Reshaping a nanobody interface on a bacterial DNA ligase

The nanobody covered a patch of a DNA ligase from an unclassified Caballeronia, made up of a helix bearing acidic residues and a methionine, a tryptophan on a nearby strand, and the surrounding loops. All structures and outcomes described here were computed, and none was measured experimentally. Residues are numbered sequentially along each chain, without an antibody numbering scheme.

Target sequence: MLLSLEAADLMHGIPAPGPFSREGWIFEVKYDGYRALVRKVGSSVDLISRNGKSLNEHFPEVVAAVADIPGSFSWDAELTVDDGTGRTSLERLQRRTRSRHPLSLHAAATEDPARIYVFDMLAWGHHDMRRMRLFDRKAMLRESFADTMVIVYVDGIEEQGELAFERAARFNLEGVMAKRLKAPYSAGYTRDWLNVKNPNYGRATAPINWRPASAENENEASGTLPARLNRRSLP

Starting nanobody: EVKLVESGGGLVQPGGSLRLSCAASGSISDFSIMGWYRQTPGKQRDLVADIFRSGIAIYGDSVKGRFTISRDNTKNTVYLQMNSLKPEDTAVYYCYGFNRKRGEYWGQGTQVTVSS

Backbone model:
């Protein structure tokens, strides 16, 4: 049996007063969904909520997708359901957890397919990675799978947190998580992760102003935004 | 088709050294992870070492400090330098390769025996 991580082992950020840019930090898009600890041992997959409850019954397509990734591991991720425009929708996600009948669970998975955005790896096989630097944990994570329709790696912008926040706000996303690149992974609330919230998030018609000198607009489509914002939006 | 071919195994006295190598042949040109695992009869395969394309290496506890893994990404080759060998290191050593898109690959194994 691999290292057995639990919901109590999850790291949580604390609020930041506002956007900032700083050497030694990476800035990742925050997705609005359910925090999920993803454990895989051989073909066995456990999706574990922040409260320690299994999400497996409600998200069979995610369980199946993770089971197809080779190896054994533990990931830290955000489980979402995207709407028809590709933006995350907490409402659609909540609808998935209200379904209780097996036939309606399959129908819900078809109508509102879920996705996980994976931003950290806590274990590789029997190796506990939590004492490693975030920089190294993310490099190993990126190398451990290729993105699929269901499983997406969360990349970030190093140092330029104000730019990252401006882009997140432009696309009306929840905000960014600022993370110290040299920090280990520690359970509980930490100053090594700072939550930079978008104050305008959730407005029905938040304006998006086009600025031609600063953007390649092909990546404004939701399907490519979350994990690839940095690679497609930056040189 | 893809094959992982180990070499360098054999019989060695306690305290001795061996160098294993494993070359990938076939259509896959890119392994994100390569490594070495070992197995004694009746036991599960144990991690000896994994090395990521980035150069990050992970070692099993029993070999840390005595074994060194390295890789040549241009040749799809992984090496294991084994120093200060002990009788407990006697096992079949398997080369491991992981391609993000195609999955896991295993070599046929090479016997390492540490005995007087």
């Amino acid at each position: 049996m691999l290292l057995s991580l639990e919901a109590a082992d999850l790291m949580h950020g604390i609020p930041a007063p506002g956007p900032f840019s700083r050497e030694g930090w990476i800035f990742e898009v925050k997705y609005d969904g359910y925090r999920a600890l993803v454990r895989k041992v051989g073909s066995s997959v456990d999706l574990i909520s922040r409260n320690g409850k299994s999400l497996n019954e409600h998200f069979p397509e995610v369980v199946a997708a993770v089971a197809d990734i080779p190896g054994s591991f533990s990931w830290d991720a955000e489980l979402t359901v995207d709407d028809g425009t590709g933006r995350t929708s907490l409402e659609r996600l909540q609808r998935r957890t209200r379904s209780r009948h097996p036939l309606s669970l399959h129908a819900a998975a078809t109508e509102d397919p879920a996705r996980i955005y994976v931003f950290d790896m806590l274990a590789w096989g029997h190796h506990d990675m939590r004492r490693m630097r975030l920089f190294d944990r993310k490099a190993m994570l990126r190398e451990s799978f290729a993105d699929t329709m269901v499983i997406v790696y969360v990349d970030g912008i190093e140092e330029q947190g104000e730019l990252a926040f401006e882009r997140a706000a432009r696309f009306n996303l929840e905000g960014v998580m600022a993370k110290r690149l040299k920090a280990p992974y520690s359970a509980g609330y930490t100053r090594d992760w700072l939550n930079v919230k978008n104050p305008n998030y959730g407005r029905a018609t938040a304006p998006i102003n086009w600025r031609p000198a600063s953007a390649e607009n092909e990546n404004e489509a939701s399907g490519t935004l979350p994990a690839r914002l940095n690679r497609r939006s930056l040189p | 088709e893809v094959k992982l071919v180990e070499s360098g195994g054999g019989l060695v006295q306690p305290g001795g050294s061996l160098r294993l190598s494993c070359a990938a042949s076939g259509s896959i040109s890119d392994f994100s992870i390569m490594g070495w695992y070992r197995q004694t009869p009746g036991k599960q395969r144990d991690l000896v070492a994994d090395i990521f394309r980035s150069g990050i290496a992970i070692y099993g506890d029993s070999v840390k400090g005595r074994f060194t893994i390295s890789r040549d990404n241009t040749k799809n080759t992984v090496y294991l330098q084994m120093n200060s060998l002990k009788p407990e290191d006697t096992a079949v050593y398997y080369c491991y390769g992981f391609n993000r898109k195609r999955g896991e690959y295993w070599g046929q194994g090479t016997q390492v025996t540490v005995s007087s």

In the starting model, the binder's Ser32, in CDR1, hydrogen-bonded to the backbone of target Glu143, while Ile33 lay against target Trp124. In CDR2, Asp50 hydrogen-bonded to that tryptophan, the backbones of Arg53 and Ser54 bonded to Glu143, and Phe52, Ile56 and Ile58 gathered around target Met140. From CDR3, Phe98 and Glu104 met target Pro70, and Arg100 reached the end of the helix. Each variant was compared with the parent sequence, meaning the best design up to that point.

The first variant, F52Y+I56S+F98V+R100M, left predicted binding essentially unchanged. The nanobody adopted a different pose, in which Met100 took over Phe52's place against target Trp124, Met140 and Glu143. Tyr52 moved to target Met132 and Asp136, Ser56 hydrogen-bonded to Asp136, and Val98 met target Trp124 and His127. Covering the same hydrophobic patch another way may explain the tie. The swaps were not kept.

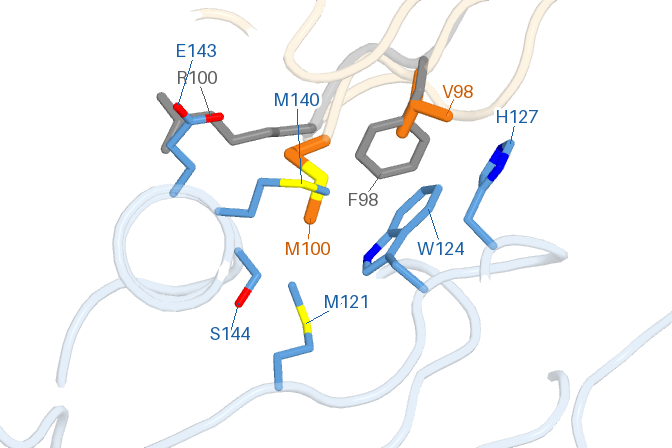
R100M and F98V near target Trp124, His127, Met140 and Glu143, with the old binder laid onto the new pose, old side chains in gray, new ones in orange and target residues in blue. The close-ups each come from a single predicted structure, whose polar contacts are dashed; the text follows the consensus of the predictions, so the two can differ.

With E104L, predicted binding was greatly reduced. Glu104 had rested against target Pro70, whereas leucine only grazed it, so the added hydrophobic group apparently found little to bury itself against.

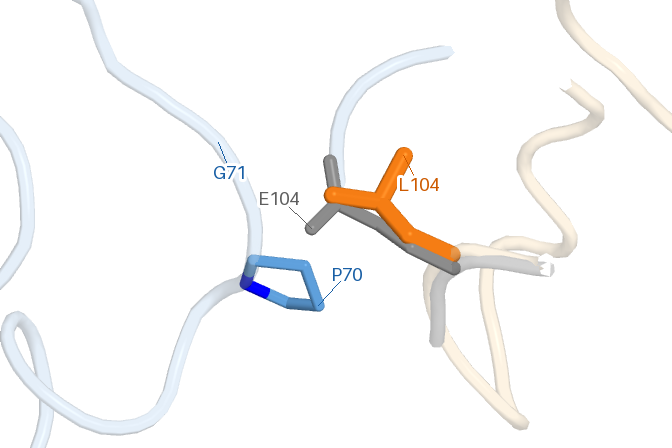
E104L beside target Pro70 and Gly71.

S32Y+S54R+F98P+G103V was predicted to destabilize the complex severely. No reliable pose emerged, so the new contacts were unknown. Two small serines that had bonded to target Glu143 became bulky, and proline replaced the ring on target Pro70. Crowding or a distorted CDR3 was plausible, but no single swap could be blamed.

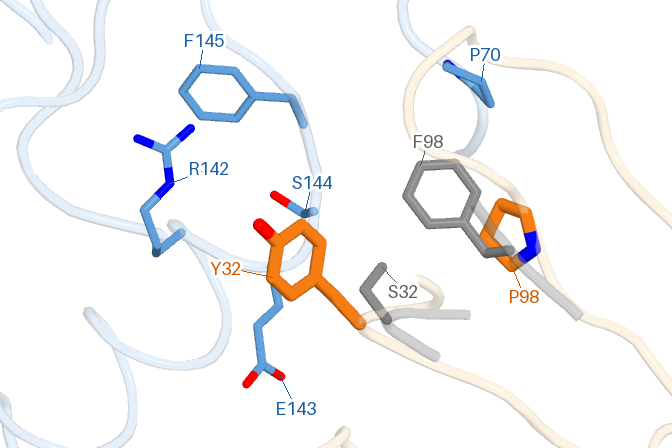
F98P and S32Y laid onto the parent pose, near target Pro70, Glu143 and Ser144.

The E104D variant was expected to be a stronger binder and became the parent sequence. The shorter aspartate made no persistent target contact, while Phe98 gained one with target Gly71. Asp50 lost its bond to target Trp124, and Arg100 its packing against target Glu143. Since both leucine and aspartate withdrew from Pro70, their opposite outcomes suggested that an acidic or polar group at position 104 mattered more than that contact.

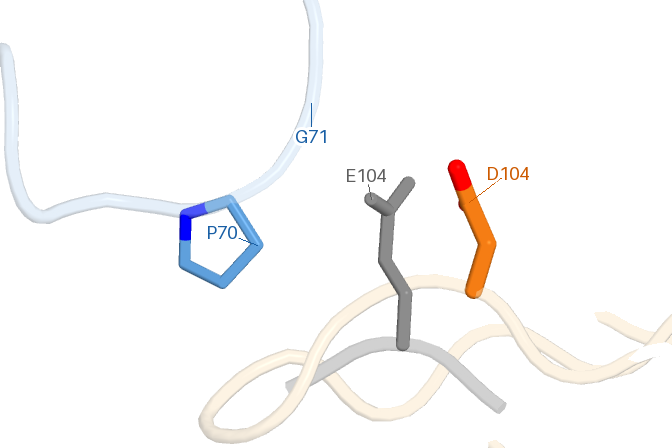
E104D beside target Pro70 and Gly71.

R53K made no appreciable difference to predicted binding and was not retained. Lysine added some packing against target Glu143 and kept the hydrogen bond to it. That bond came from the binder's backbone, which probably explained the tolerance for a similar side chain.

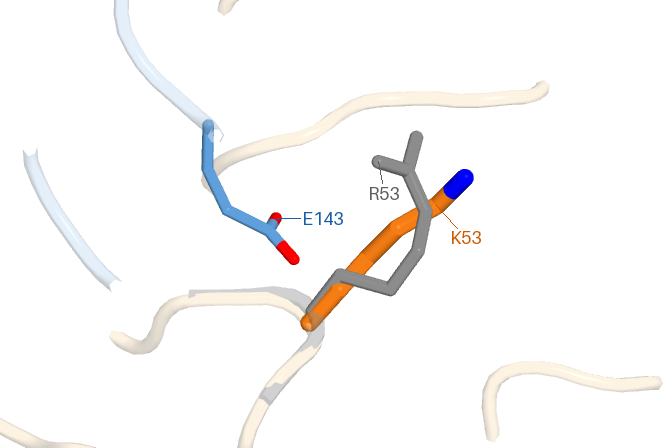
R53K next to target Glu143.

Predicted binding fell sharply with R53Y+S54R+F98H+R100F, and the variant could not be placed with confidence. In the parent sequence, Ser54 bonded to target Glu143 through both backbone and side chain, and Arg100 bonded to the backbones of target Arg142 and Phe145. A phenylalanine side chain cannot donate such bonds, although its share of the loss could not be separated from the others.

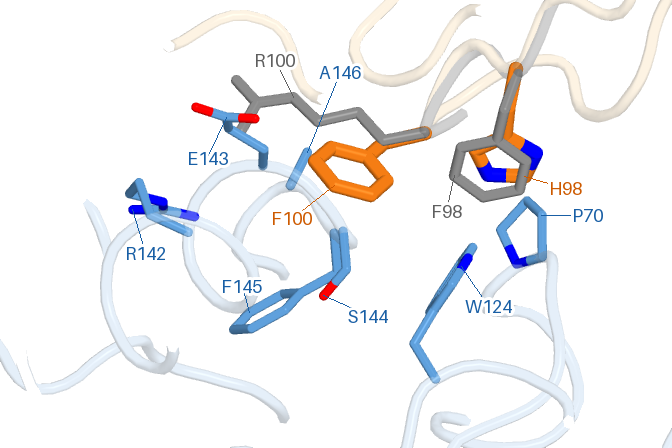
R100F and F98H laid onto the parent pose, near target Pro70, Trp124, Arg142 and Phe145.

F98L alone was expected to give a much weaker binder. Phenylalanine had spanned target Pro70, Gly71 and Trp124, but leucine reached only Pro70, and Arg100 lost its bond to the backbone of target Phe145. Asp50 regained its bond to Trp124 and Arg100 its packing against target Glu143, seemingly too little to replace the broad ring in this sequence.

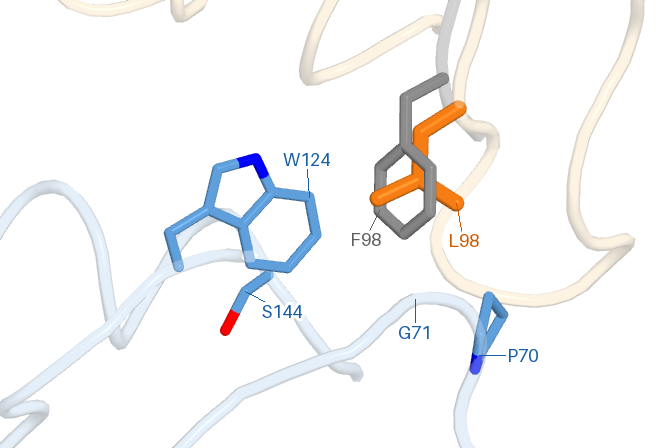
F98L among target Pro70, Gly71, Trp124 and Ser144.

I56Y reduced predicted binding. Isoleucine had fitted against target Asp136 and Met140, whereas tyrosine lay on target Met132. The binder's Ile58 also lost Met140, Phe52 lost target Glu143, and Ser54 lost its backbone bond to that glutamate. Despite some new contacts, including a bond from Asp50 to target His127, the larger ring appeared to loosen CDR2 from the helix.

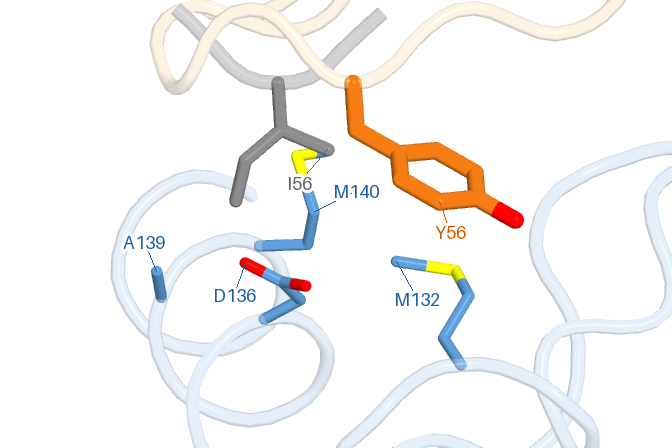
I56Y near target Met132, Asp136 and Met140.

The combination I56W+I58N+R100L+G103I was predicted to destabilize the complex greatly, and it yielded no dependable pose. It replaced both isoleucines covering target Met140, one with a larger residue and one with a polar residue, and removed the hydrogen-bonding side chain of Arg100. Any of the swaps could have contributed.

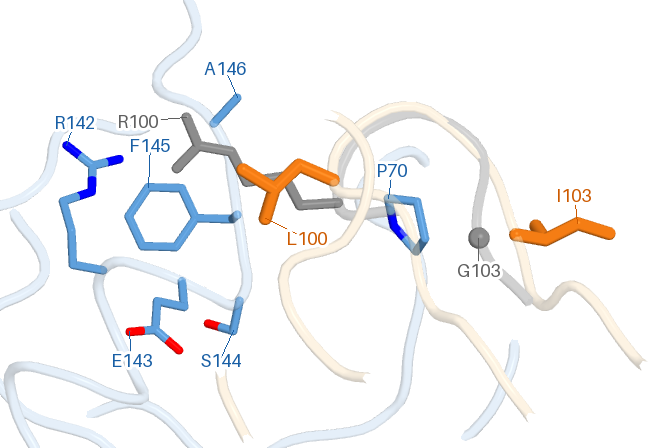
R100L and G103I laid onto the parent pose, near target Pro70, Arg142 and Phe145.

For S32A+R53N+I56L+F98H, the prediction was a far weaker binder. Its placement was uncertain, leaving only the old contacts as a guide. Alanine lacked the hydroxyl with which Ser32 had bonded to the backbone of target Glu143, and histidine offered a more polar ring to target Pro70 and Trp124. Both were possible causes, but neither was tested alone.

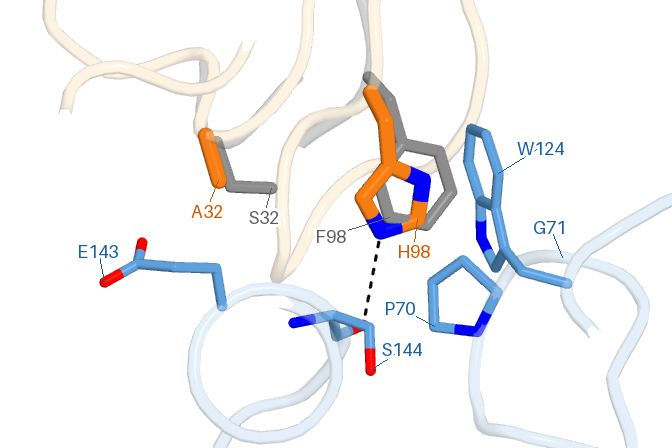
F98H and S32A with target Pro70, Trp124 and Glu143.

M34W+A57T+F98L+K101R was predicted to stabilize the complex, and all four swaps passed into the parent sequence. Positions 34 and 57 made no lasting target contact before or after, and Arg101 only brushed target Ala146, where lysine had packed. Leu98 again reached only target Pro70, with the same shifts at Asp50 and Arg100 as before, though Asp104 now touched Pro70 too. These contacts did not explain the gain. Because F98L alone had been so costly, one or more of its companions presumably compensated, perhaps by adjusting how the loops were supported.

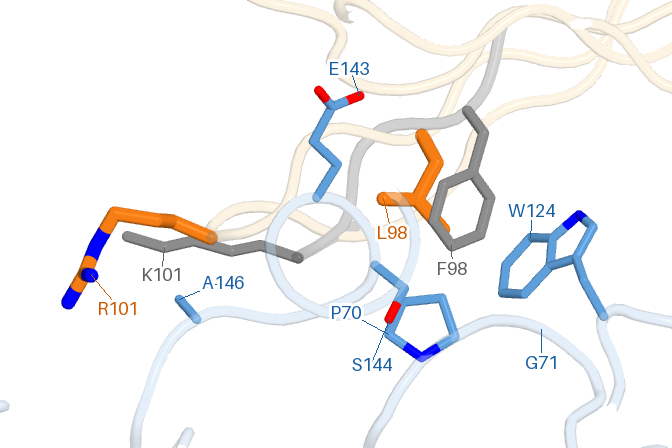
F98L and K101R with target Pro70, Trp124 and Ala146.

With S32D+F52S+I56V+R100N, predicted binding was much reduced. Asp32 lost the bond to the backbone of target Glu143 and placed a negative charge beside that acid. Ser52 hydrogen-bonded to Glu143 but no longer reached target Trp124, and Val56 fell short of target Met140. Asn100 bonded to the backbone of Glu143 instead of target Arg142. Together, the changes suggested that new polar bonds could not repay lost packing and added repulsion.

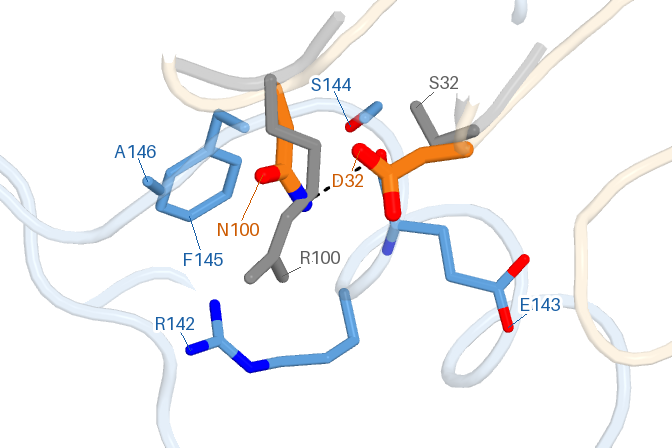
R100N and S32D near target Arg142, Glu143, Phe145 and Ala146.

D50N improved predicted binding and was carried into the parent sequence. Both aspartate and asparagine hydrogen-bonded to target Trp124, so no new contact accounted for the gain. A reasonable inference was that the neutral amide kept the bond while costing less to remove from water beside a hydrophobic patch.

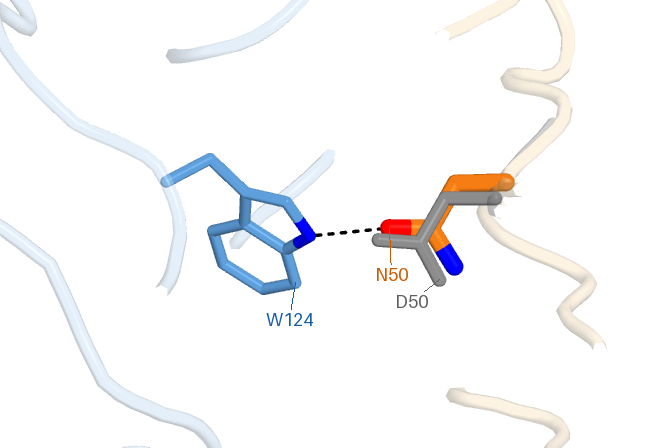
D50N beside target Trp124.

S32T+S54T+Y96R+R101N was expected to be a much weaker binder, and no trustworthy pose was found. The threonines kept their hydroxyls but added methyl groups where both serines had bonded to target Glu143, possibly crowding it. Tyr96 had skimmed target Trp124 and Arg101 had by then settled against target Ala146, so those swaps could also have mattered.

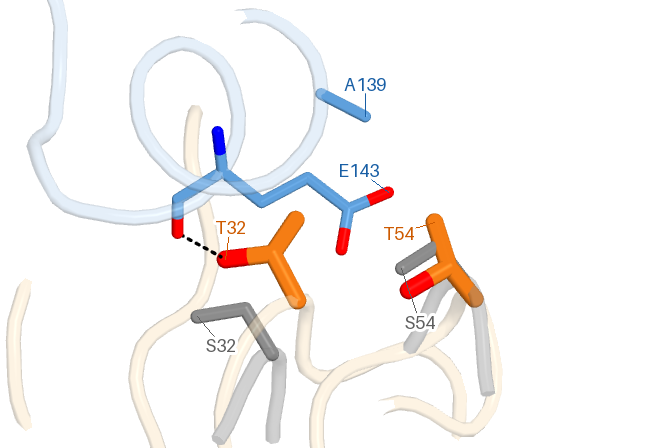
S32T and S54T near target Ala139 and Glu143.

When R53K was tried in the updated parent sequence, predicted binding stayed about the same. The backbone bond to target Glu143 again survived the exchange of one long basic side chain for another, and arginine remained in place.

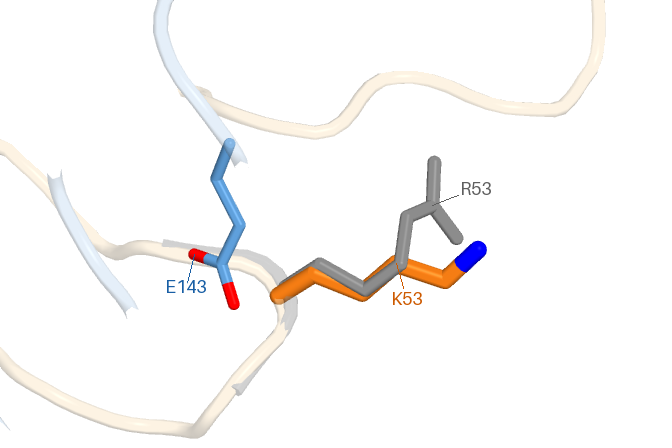
R53K with target Glu143.

F52Y was predicted to destabilize the complex markedly. The ring kept target Met140 and Glu143 but exchanged Trp124 for Ala139. The binder's Asn50 lost its bond to Trp124, and Ile56 lost both Asp136 and Met140 on the target. New contacts elsewhere, including binder Tyr96 against Trp124, did not compensate. The added hydroxyl probably did not fit the original site, displacing the ring and its neighbors.

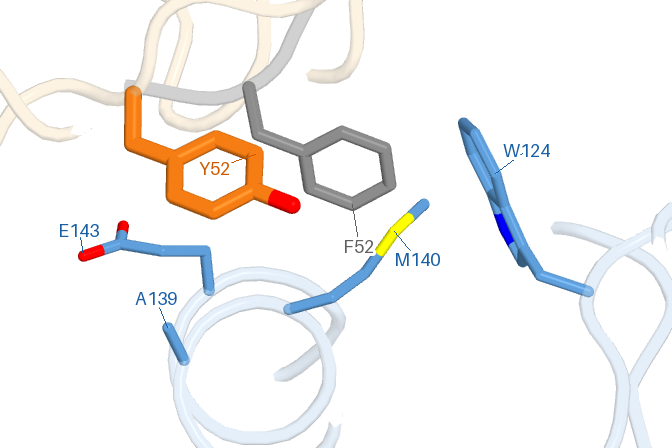
F52Y among target Trp124, Ala139, Met140 and Glu143.

The best design overall therefore carried M34W+D50N+A57T+F98L+K101R+E104D. It had a confidently modelled interface and was expected to be a far stronger binder than the starting nanobody.

Final nanobody: EVKLVESGGGLVQPGGSLRLSCAASGSISDFSIWGWYRQTPGKQRDLVANIFRSGITIYGDSVKGRFTISRDNTKNTVYLQMNSLKPEDTAVYYCYGLNRRRGDYWGQGTQVTVSS

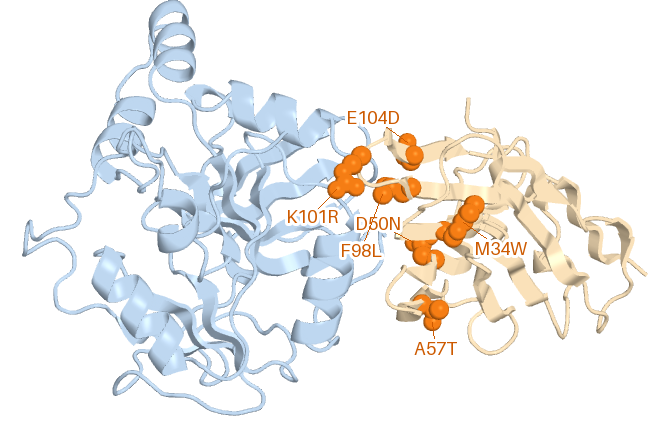
The whole final complex, with the target in pale blue, the binder in pale orange and side chains that differ from the start as orange spheres.

The predictions favored a binder that covered target Trp124 and Met140 with closely fitted hydrophobic side chains: phenylalanine at position 52, flanked by isoleucines at 33, 56 and 58, with a neutral asparagine at 50 bonding to the tryptophan. Target Glu143 was the polar anchor, held by small serines at binder positions 32 and 54 and by the backbone at 53, where arginine and lysine served equally well. In CDR3, the favored design kept Arg100 against target Glu143, Phe145 and Ala146, with a short acidic residue at 104 and a hydrophobic one at 98 beside target Pro70. Leucine at 98 was favored only in company with Trp34, Thr57 and Arg101. The predictions argued against tyrosine at 52 or 56 and leucine at 104 and, less certainly because those swaps came in groups, against added bulk or negative charge at the serines facing Glu143.